User: The target is a heavy-metal-associated domain-containing protein from Arenibacter.

Target sequence: MWAVAKIQHLKTDADRLKIIRNLNRILDIRVVDVDVLEGKLFFRYKNSFAFEQAKRELYRIGYPMITYTRSGEPNESTDQSYWT

Starting minibinder: QAGEGGSSARFRRIKRRFKKFIKKLIKKLRKKLSPKALRKFSRDANIMFNDAESYEDMKDFIALLFAYFQGNGELFISEEEYEEFMREVDEVAQ

Predicted complex (target, then binder):
């Protein structure tokens, strides 16, 4: 399964590297691409539990998801649980 | 490498056809996306195409990109147009 997310505070290559390092530690997560210019992240996840782990990890390291789109969803989703 | 049950050879053939389809899709989207949005769509499609491991992956990333660009307000297509594009995706595997 694929996800594309807009990421708050993703502005520099240092931000990109921090996201990659921390998300690739999650067993069922693989970072595909981090686009600094657009502030967006492409990643793969095995199941909904892994997706929620990636969302929590991004929040923990200071890069919360603002919005995201997942495989099979017709519309972009807003994360109502994230804090700025 | 020889595919298990021939699936990897069949997938490589489908993937080559899908690459041609992506080029055709991008030409059609010139009328639907700004030049900047079209460049972004093309870049993202190439990244996901290179990472795709199955036909389902390729179908999924096309649907994902349409949903993402529509949600951003960068792509405006009708439900009928979307269904036609996805029908064309299904035809690539035939």
């Amino acid at each position: 399964m694929w996800a594309v997310a807009k990421i708050q505070h993703l502005k520099t290559d240092a931000d990109r590297l921090k996201i990659i390092r921390n998300l690739n530690r999650i067993l069922d997560i693989r970072v595909v691409d981090v686009d600094v210019l657009e502030g967006k992240l492409f990643f793969r996840y095995k199941n909904s539990f892994a997706f929620e782990q990636a969302k929590r990890e991004l929040y923990r390291i200071g890069y919360p998801m603002i919005t995201y789109t997942r495989s099979g969803e017709p519309n972009e989703s807003t994360d109502q649980s994230y804090w700025t | 490498q020889a595919g298990e049950g021939g699936s990897s050879a069949r997938f490589r053939r489908i993937k080559r056809r899908f690459k041609k389809f992506i080029k055709k899709l991008i030409k059609k989207l010139r009328k639907k996306l700004s030049p900047k949005a079209l460049r972004k769509f093309s870049r993202d499609a190439n990244i996901m195409f290179n990472d795709a491991e199955s036909y389902e992956d390729m179908k999924d990333f096309i649907a994902l990109l349409f949903a993402y660009f529509q949600g951003n307000g960068e792509l405006f297509i009708s439900e009928e147009e979307y269904e036609e594009f996805m029908r064309e995706v299904d035809e690539v595997a035939q």

Every verdict on binding here comes from computed structures and their interfaces, with nothing measured.

The first step is Asp44→Met + Asp60→Ala + Leu64→Glu. Binder Asp44 pairs with target Lys40 and touches Phe42, Asp60 grazes target Trp2 and Ser71, and Leu64 rests against target Trp2, Val4, Thr69 and Arg70. Is affinity gained or lost against the baseline, our best design so far?

Expert: It is predicted to lose affinity, so the baseline stays. No reliable pose emerges. Removing a salt bridge and putting charge into a hydrophobic contact could both hurt, but their effects cannot be separated.

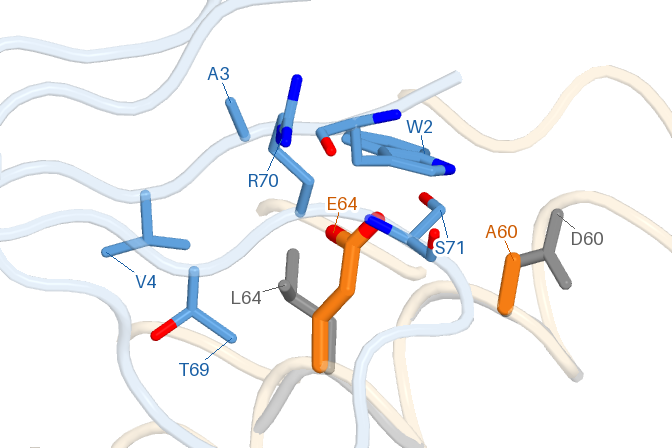
Leu64→Glu and Asp60→Ala overlaid on the baseline pose near target Trp2, Val4 and Ser71, with old side chains gray, new ones orange and target residues blue. The close-ups each come from a single predicted structure, whose polar contacts are dashed; the text counts only contacts that most of the models share.

User: In the binder's second helix, Arg43 forms salt bridges with target Asp33 and Asp35. Is Arg43→Gln enhancing, neutral or detrimental?

Expert: Detrimental, in the prediction, with no dependable placement of the binder. Glutamine is polar but uncharged, so this acidic patch probably needs the positive charge.

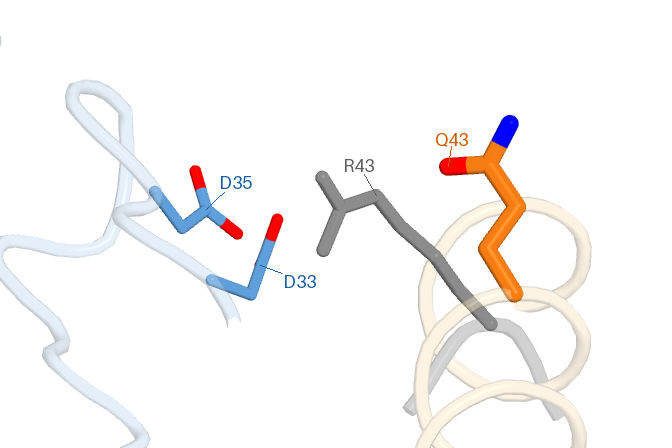
Arg43→Gln beside target Asp33 and Asp35.

User: Asp57, in the binder's third helix, touches target Trp2 and pairs with target Arg44. What label fits Asp57→Val?

Expert: Detrimental is the computed label, and the docking becomes uncertain. Valine could offer the tryptophan a nonpolar surface, but it cannot replace the salt bridge, which likely matters more.

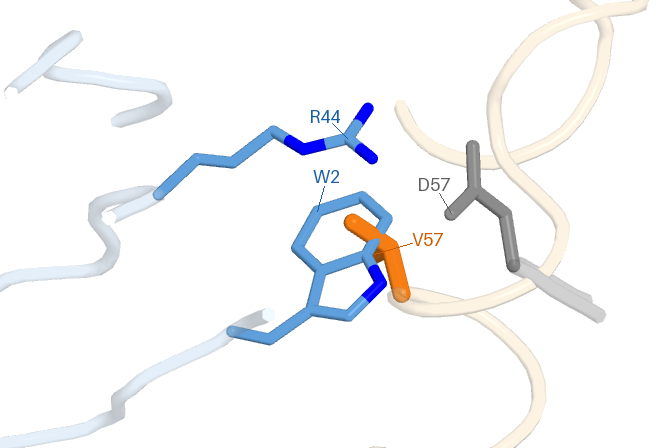
Asp57→Val overlaid on the baseline pose near target Trp2 and Arg44.

User: Next is Asp44→Phe + Asp57→Gln + Asp60→Leu. The first two aspartates pair with target Lys40 and Arg44, while the third brushes target Trp2 and Ser71. True or false: this binds less well than the baseline.

Expert: True, it is expected to bind less well, and no convincing complex forms. Added hydrophobic surface apparently fails to repay the lost charge pairs, though no single change can be blamed.

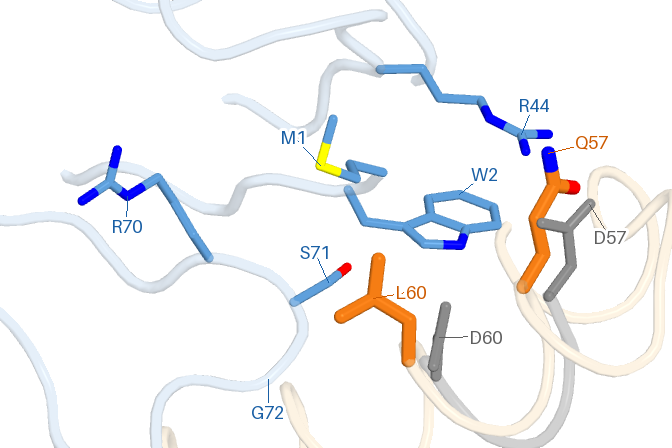
Asp60→Leu and Asp57→Gln overlaid on the baseline pose near target Trp2, Arg44 and Ser71.

User: Leu65, in the binder's third helix, only skims target Phe42. Does Leu65→Trp gain or lose affinity?

Expert: It loses predicted affinity and lacks a trustworthy pose. Such a faint contact explains little, although the bulky indole might crowd the interface or the binder's own helices.

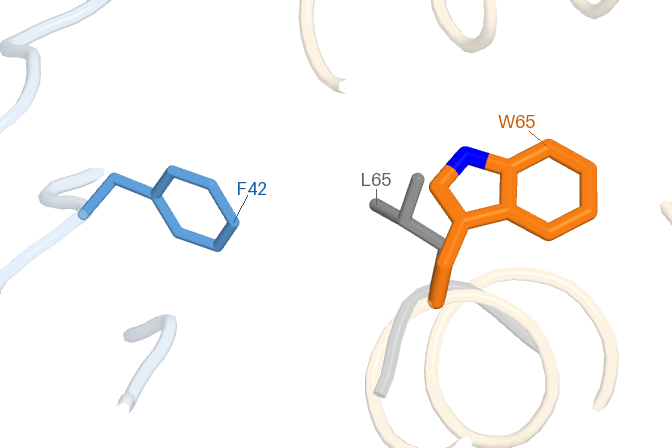
Leu65→Trp near target Phe42.

User: How would you classify Lys40→Leu + Asp44→Ala + Asp57→Asn? These binder residues form salt bridges with target Glu38, Lys40 and Arg44, respectively.

Expert: As detrimental in the model, which cannot place the binder with confidence. Each change removes a charge that has a partner on the target, so weaker electrostatic matching is a plausible shared cause.

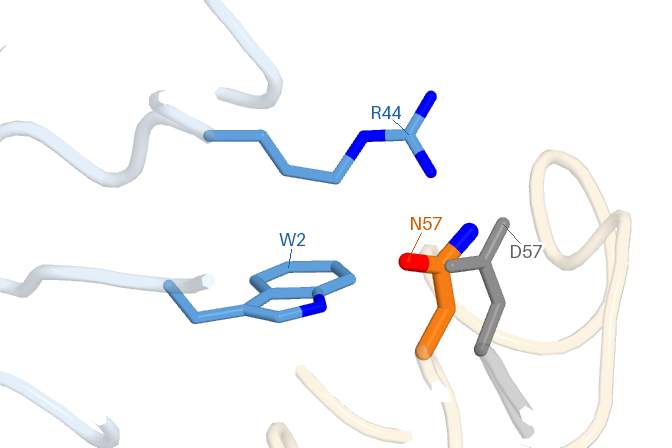
Asp57→Asn beside target Trp2 and Arg44.

User: Choose a label for Ser54→Thr + Ala67→Glu + Tyr68→Asp. In the binder, loop residue Ser54 has no lasting target contact, Ala67 brushes target Thr69, Glu73 and Pro74, and Tyr68 lies against target Val4 and Lys40.

Expert: Neutral, as predicted affinity is about the same, and none of these changes is kept. Binder Asp68 still touches target Val4 and now pairs with Lys40. Binder Glu67 grazes target Thr69 and Asn75, while Thr54 makes no steady contact. The new salt bridge may be offset by losses elsewhere.

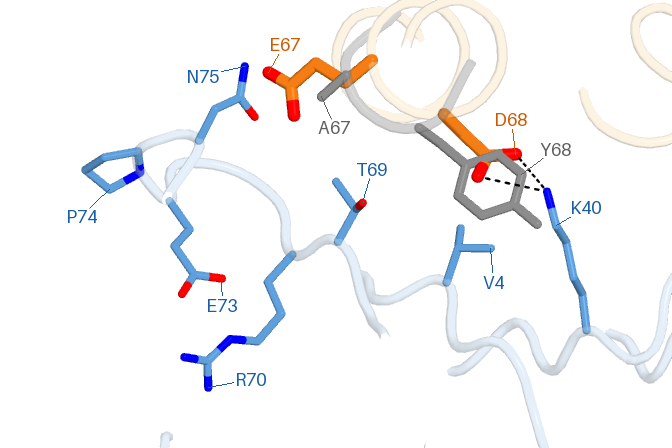
Tyr68→Asp and Ala67→Glu near target Val4, Lys40, Thr69 and Asn75.

User: Consider Asp44→Gly + Asp51→Glu + Leu65→Gln. Binder Asp44 pairs with target Lys40, and Leu65 skims target Phe42. Binder Asp51 bridges target Arg30 and Arg44 while touching Trp2 and Val32. True or false: binding falls below the baseline.

Expert: True, according to the prediction, which finds no settled pose. Glycine loses a salt bridge and can loosen a helix, while glutamate may be too long for its site. Any of the changes could contribute.

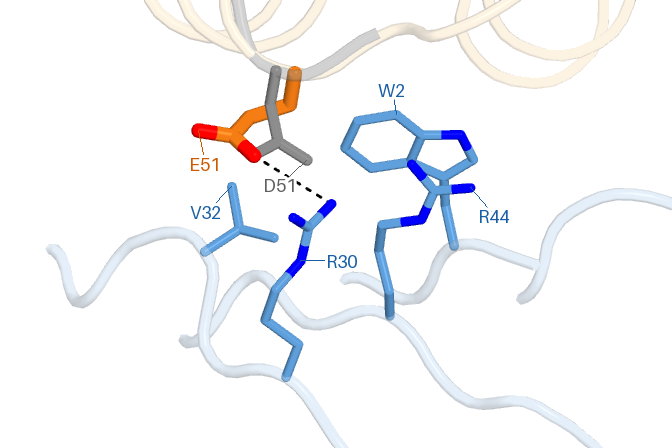
Asp51→Glu among target Trp2, Arg30, Val32 and Arg44.

User: Does Met48→Leu + Asp60→Glu + Gln70→Met gain or lose affinity? Binder Met48 sits against target Trp2 and Phe42, Asp60 grazes target Trp2 and Ser71, and Gln70 has no steady target contact.

Expert: It gains predicted affinity, and all three changes enter the baseline. Leu48 keeps the aromatic neighbors, Glu60 settles against target Met1, Trp2 and Ser71, and Met70 remains out of steady contact. Binder Ile47 now reaches target Phe42 and Asp51 hydrogen-bonds to target Trp2, although binder Arg43 loses its bridge to Asp33. A closer fit around the tryptophan may explain the gain, but no change can take sole credit.

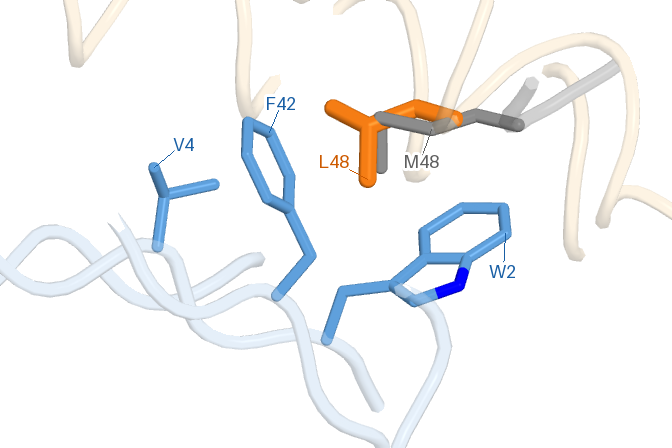
Met48→Leu near target Trp2, Val4 and Phe42.

User: Binder Leu48 now contacts target Trp2 and Phe42. Is Leu48→Ile enhancing, neutral or detrimental?

Expert: Neutral in the calculation, so leucine stays. Isoleucine touches the same rings, though binder Phe61 loses contact with target Trp2. The site seems to tolerate either branching pattern in a hydrophobic side chain of this size.

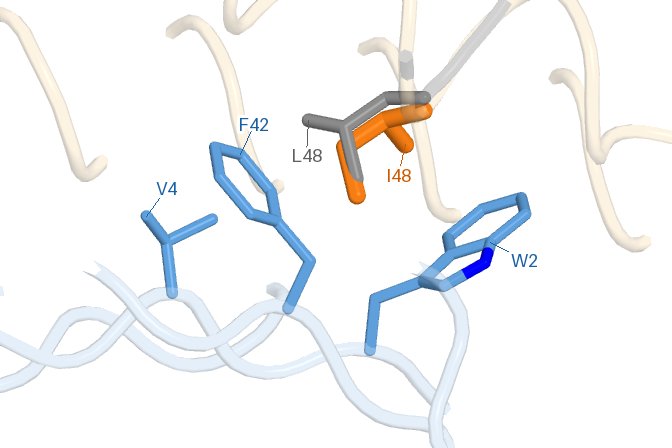
Leu48→Ile near target Trp2, Val4 and Phe42.

User: What label fits Asp44→Ala + Asp51→Ala + Ala67→Asn? Binder Asp44 pairs with target Lys40, Asp51 bonds with target Trp2, Arg30 and Arg44, and Ala67 brushes target Thr69 and Asn75.

Expert: Detrimental, by prediction. Ala44 retains only target Phe42 and Ala51 only target Trp2, while Asn67 lightly touches the stretch around target Thr69 and Pro74. New contacts appear, including a bridge from binder Glu53 to target Arg44, but they seem unable to replace the aspartates' bonds.

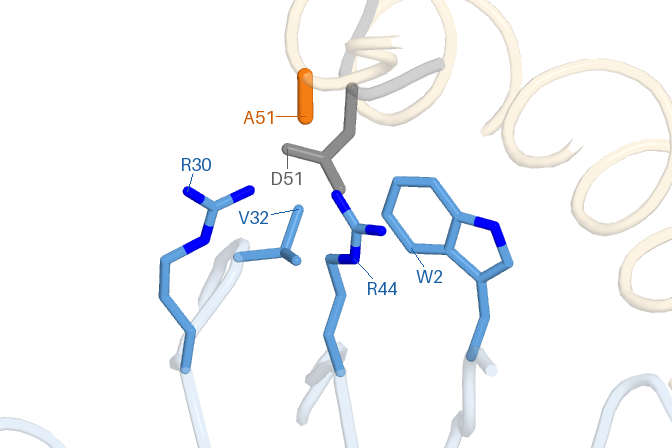
Asp51→Ala among target Trp2, Arg30, Val32 and Arg44.

User: Binder Asp44 pairs with target Lys40 and touches Phe42, but also lies near the like charge of target Asp35. True or false: Asp44→Val alone weakens binding.

Expert: True, modelled binding is weaker and the pose is uncertain. The salt bridge probably outweighs the nearby repulsion, which fits the decline of every variant so far that replaces this aspartate. Valine also suits helices poorly.

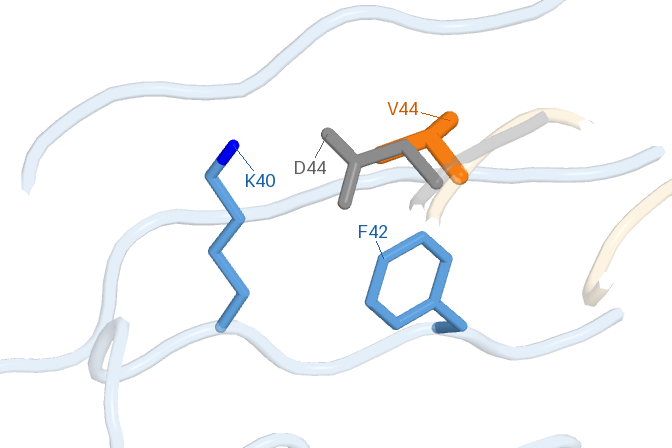
Asp44→Val overlaid on the baseline pose near target Lys40 and Phe42.

User: Binder Leu64 nestles among target Trp2, Val4, Thr69, Arg70 and Ser71. Does Leu64→Arg gain or lose affinity?

Expert: It loses a great deal of predicted affinity, with no credible docking. Arginine brings length and charge to a partly hydrophobic site beside another arginine. Together with the earlier variant containing Glu64, this suggests a need for a nonpolar residue.

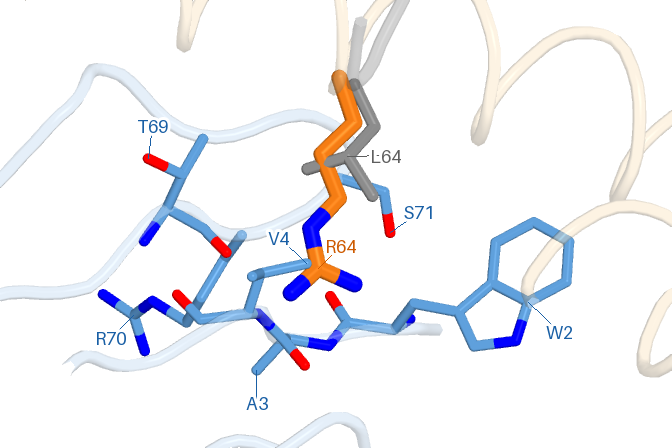
Leu64→Arg overlaid on the baseline pose near target Trp2, Val4, Thr69 and Arg70.

User: Binder Glu60 lies against target Met1, Trp2 and Ser71. How would you classify Glu60→Met?

Expert: As strongly detrimental in the model, which no longer settles on a pose. Methionine has similar reach but no carboxylate, so polar interactions probably matter here. The earlier variants with alanine or leucine at this position are consistent with that.

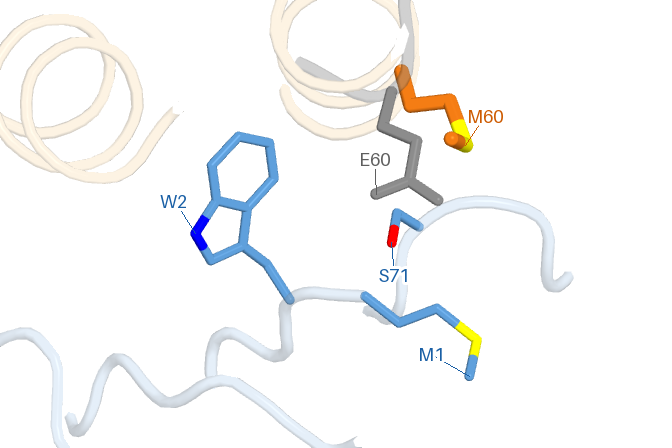
Glu60→Met overlaid on the baseline pose near target Met1, Trp2 and Ser71.

User: Phe61, in the binder's third helix, leans on target Trp2. Choose a label for Phe61→Arg.

Expert: Detrimental, with a large computed loss and no reliable complex. The phenyl ring likely helps enclose the tryptophan and may support the binder's core, jobs for which a flexible, charged side chain is less suited.

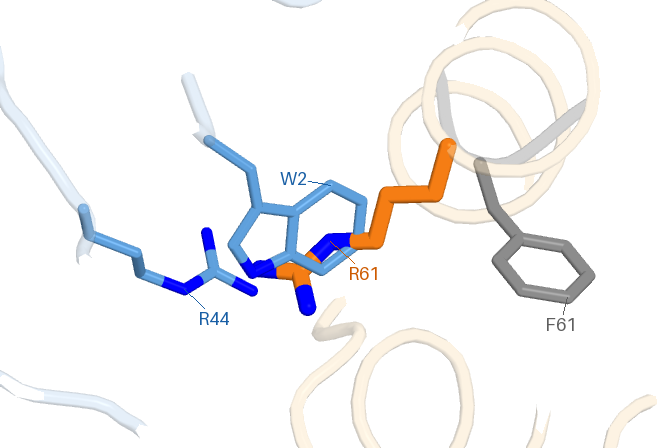
Phe61→Arg overlaid on the baseline pose near target Trp2 and Arg44.

User: Ile47, in the binder's second helix, touches target Asp33 and Phe42. True or false: Ile47→Phe binds less well than the baseline.

Expert: True, it is predicted to bind less well. Phe47 keeps the contact with target Asp33 but loses Phe42. The larger, flat ring apparently cannot fit where the compact isoleucine does.

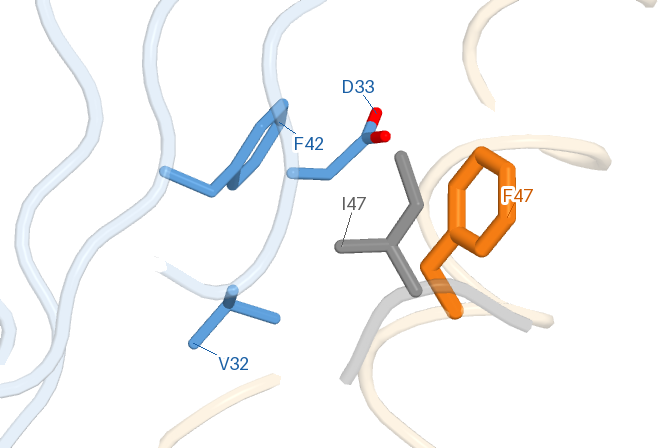
Ile47→Phe near target Val32, Asp33 and Phe42.

User: In the current baseline, binder Tyr68 rests against target Thr69. Does Tyr68→Asp alone gain or lose affinity?

Expert: It gains a great deal of predicted affinity and joins the baseline. Asp68 stays against target Thr69, hydrogen-bonds to it and forms a salt bridge with target Lys40, while binder Leu64 loses contact with Ser71. The short carboxylate seems well placed for both polar partners. The earlier, neutral step containing this change lacked that hydrogen bond, so its companion changes or the older baseline may have masked the benefit.

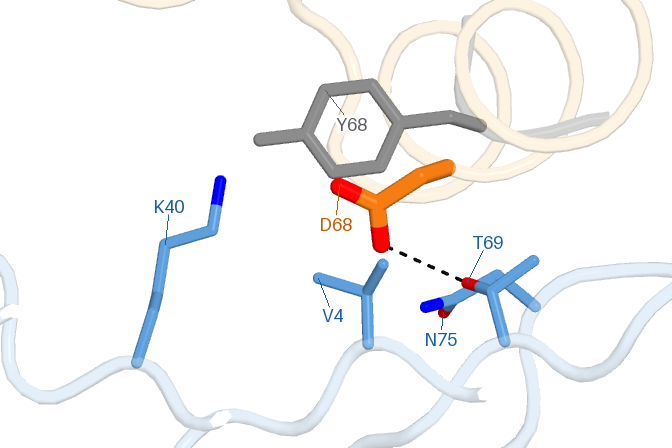
Tyr68→Asp near target Val4, Lys40 and Thr69.

User: How would you classify Ile47→Asp + Asp51→Glu + Glu60→Arg? Binder Ile47 touches target Asp33 and Phe42, Asp51 bonds with target Trp2, Arg30 and Arg44, and Glu60 hydrogen-bonds to target Ser71 and the backbone of Trp2.

Expert: As strongly detrimental in the prediction, so the baseline stays. The binder adopts a different pose, in which Asp47 has no steady contact and Glu51 merely grazes target Thr69. Arg60 pairs with target Asp33 and Asp35 and touches Phe42, but that apparently cannot replace the original network around Trp2.

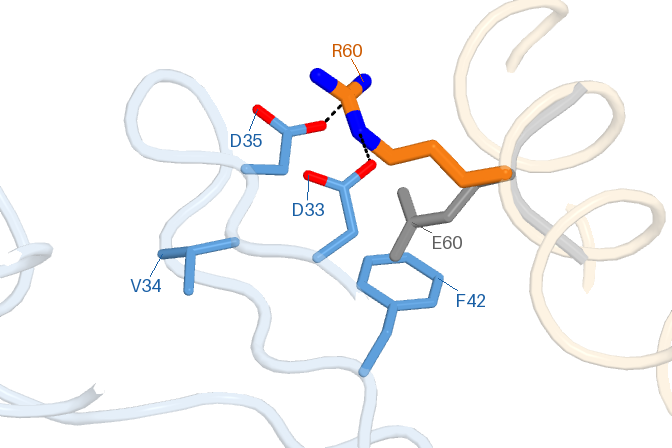
Glu60→Arg near target Asp33, Asp35 and Phe42, with the old binder overlaid on the new pose.

User: Which design is best overall?

Expert: The one carrying Met48→Leu + Asp60→Glu + Tyr68→Asp + Gln70→Met. It has a confidently modelled interface and is predicted to bind far better than the start.

Final sequence: QAGEGGSSARFRRIKRRFKKFIKKLIKKLRKKLSPKALRKFSRDANILFNDAESYEDMKEFIALLFADFMGNGELFISEEEYEEFMREVDEVAQ

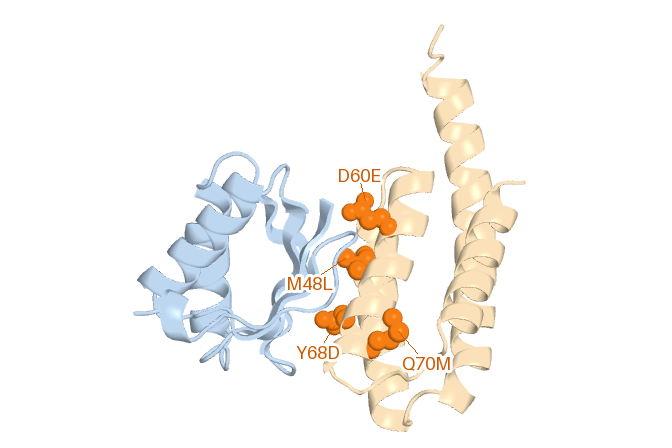
The final complex, with the target pale blue, the binder pale orange and side chains that differ from the start as orange spheres.

User: What does this target want from a binder?

Expert: The predictions favor a snug hydrophobic center over target Trp2, Val4 and Phe42, supplied by the binder's second and third helices. That means isoleucine at binder position 47, leucine or isoleucine at 48, phenylalanine at 61 and leucine at 64.

Around that center, they favor matched charges. Binder Asp44 and Asp68 pair with target Lys40, binder Asp51 with target Arg30 and Arg44, binder Asp57 with target Arg44, and binder Arg43 with target Asp35. Hydrogen bonds complete the rim, from binder Asp51 to target Trp2, Glu60 to target Ser71 and the Trp2 backbone, and Asp68 to target Thr69. Support for Asp51 comes only from its contacts and from combined changes.

The predictions disfavor removing the charge at binder positions 43, 44, 57 or 60, placing arginine at 61 or 64, and forcing larger aromatic rings into 47 or 65.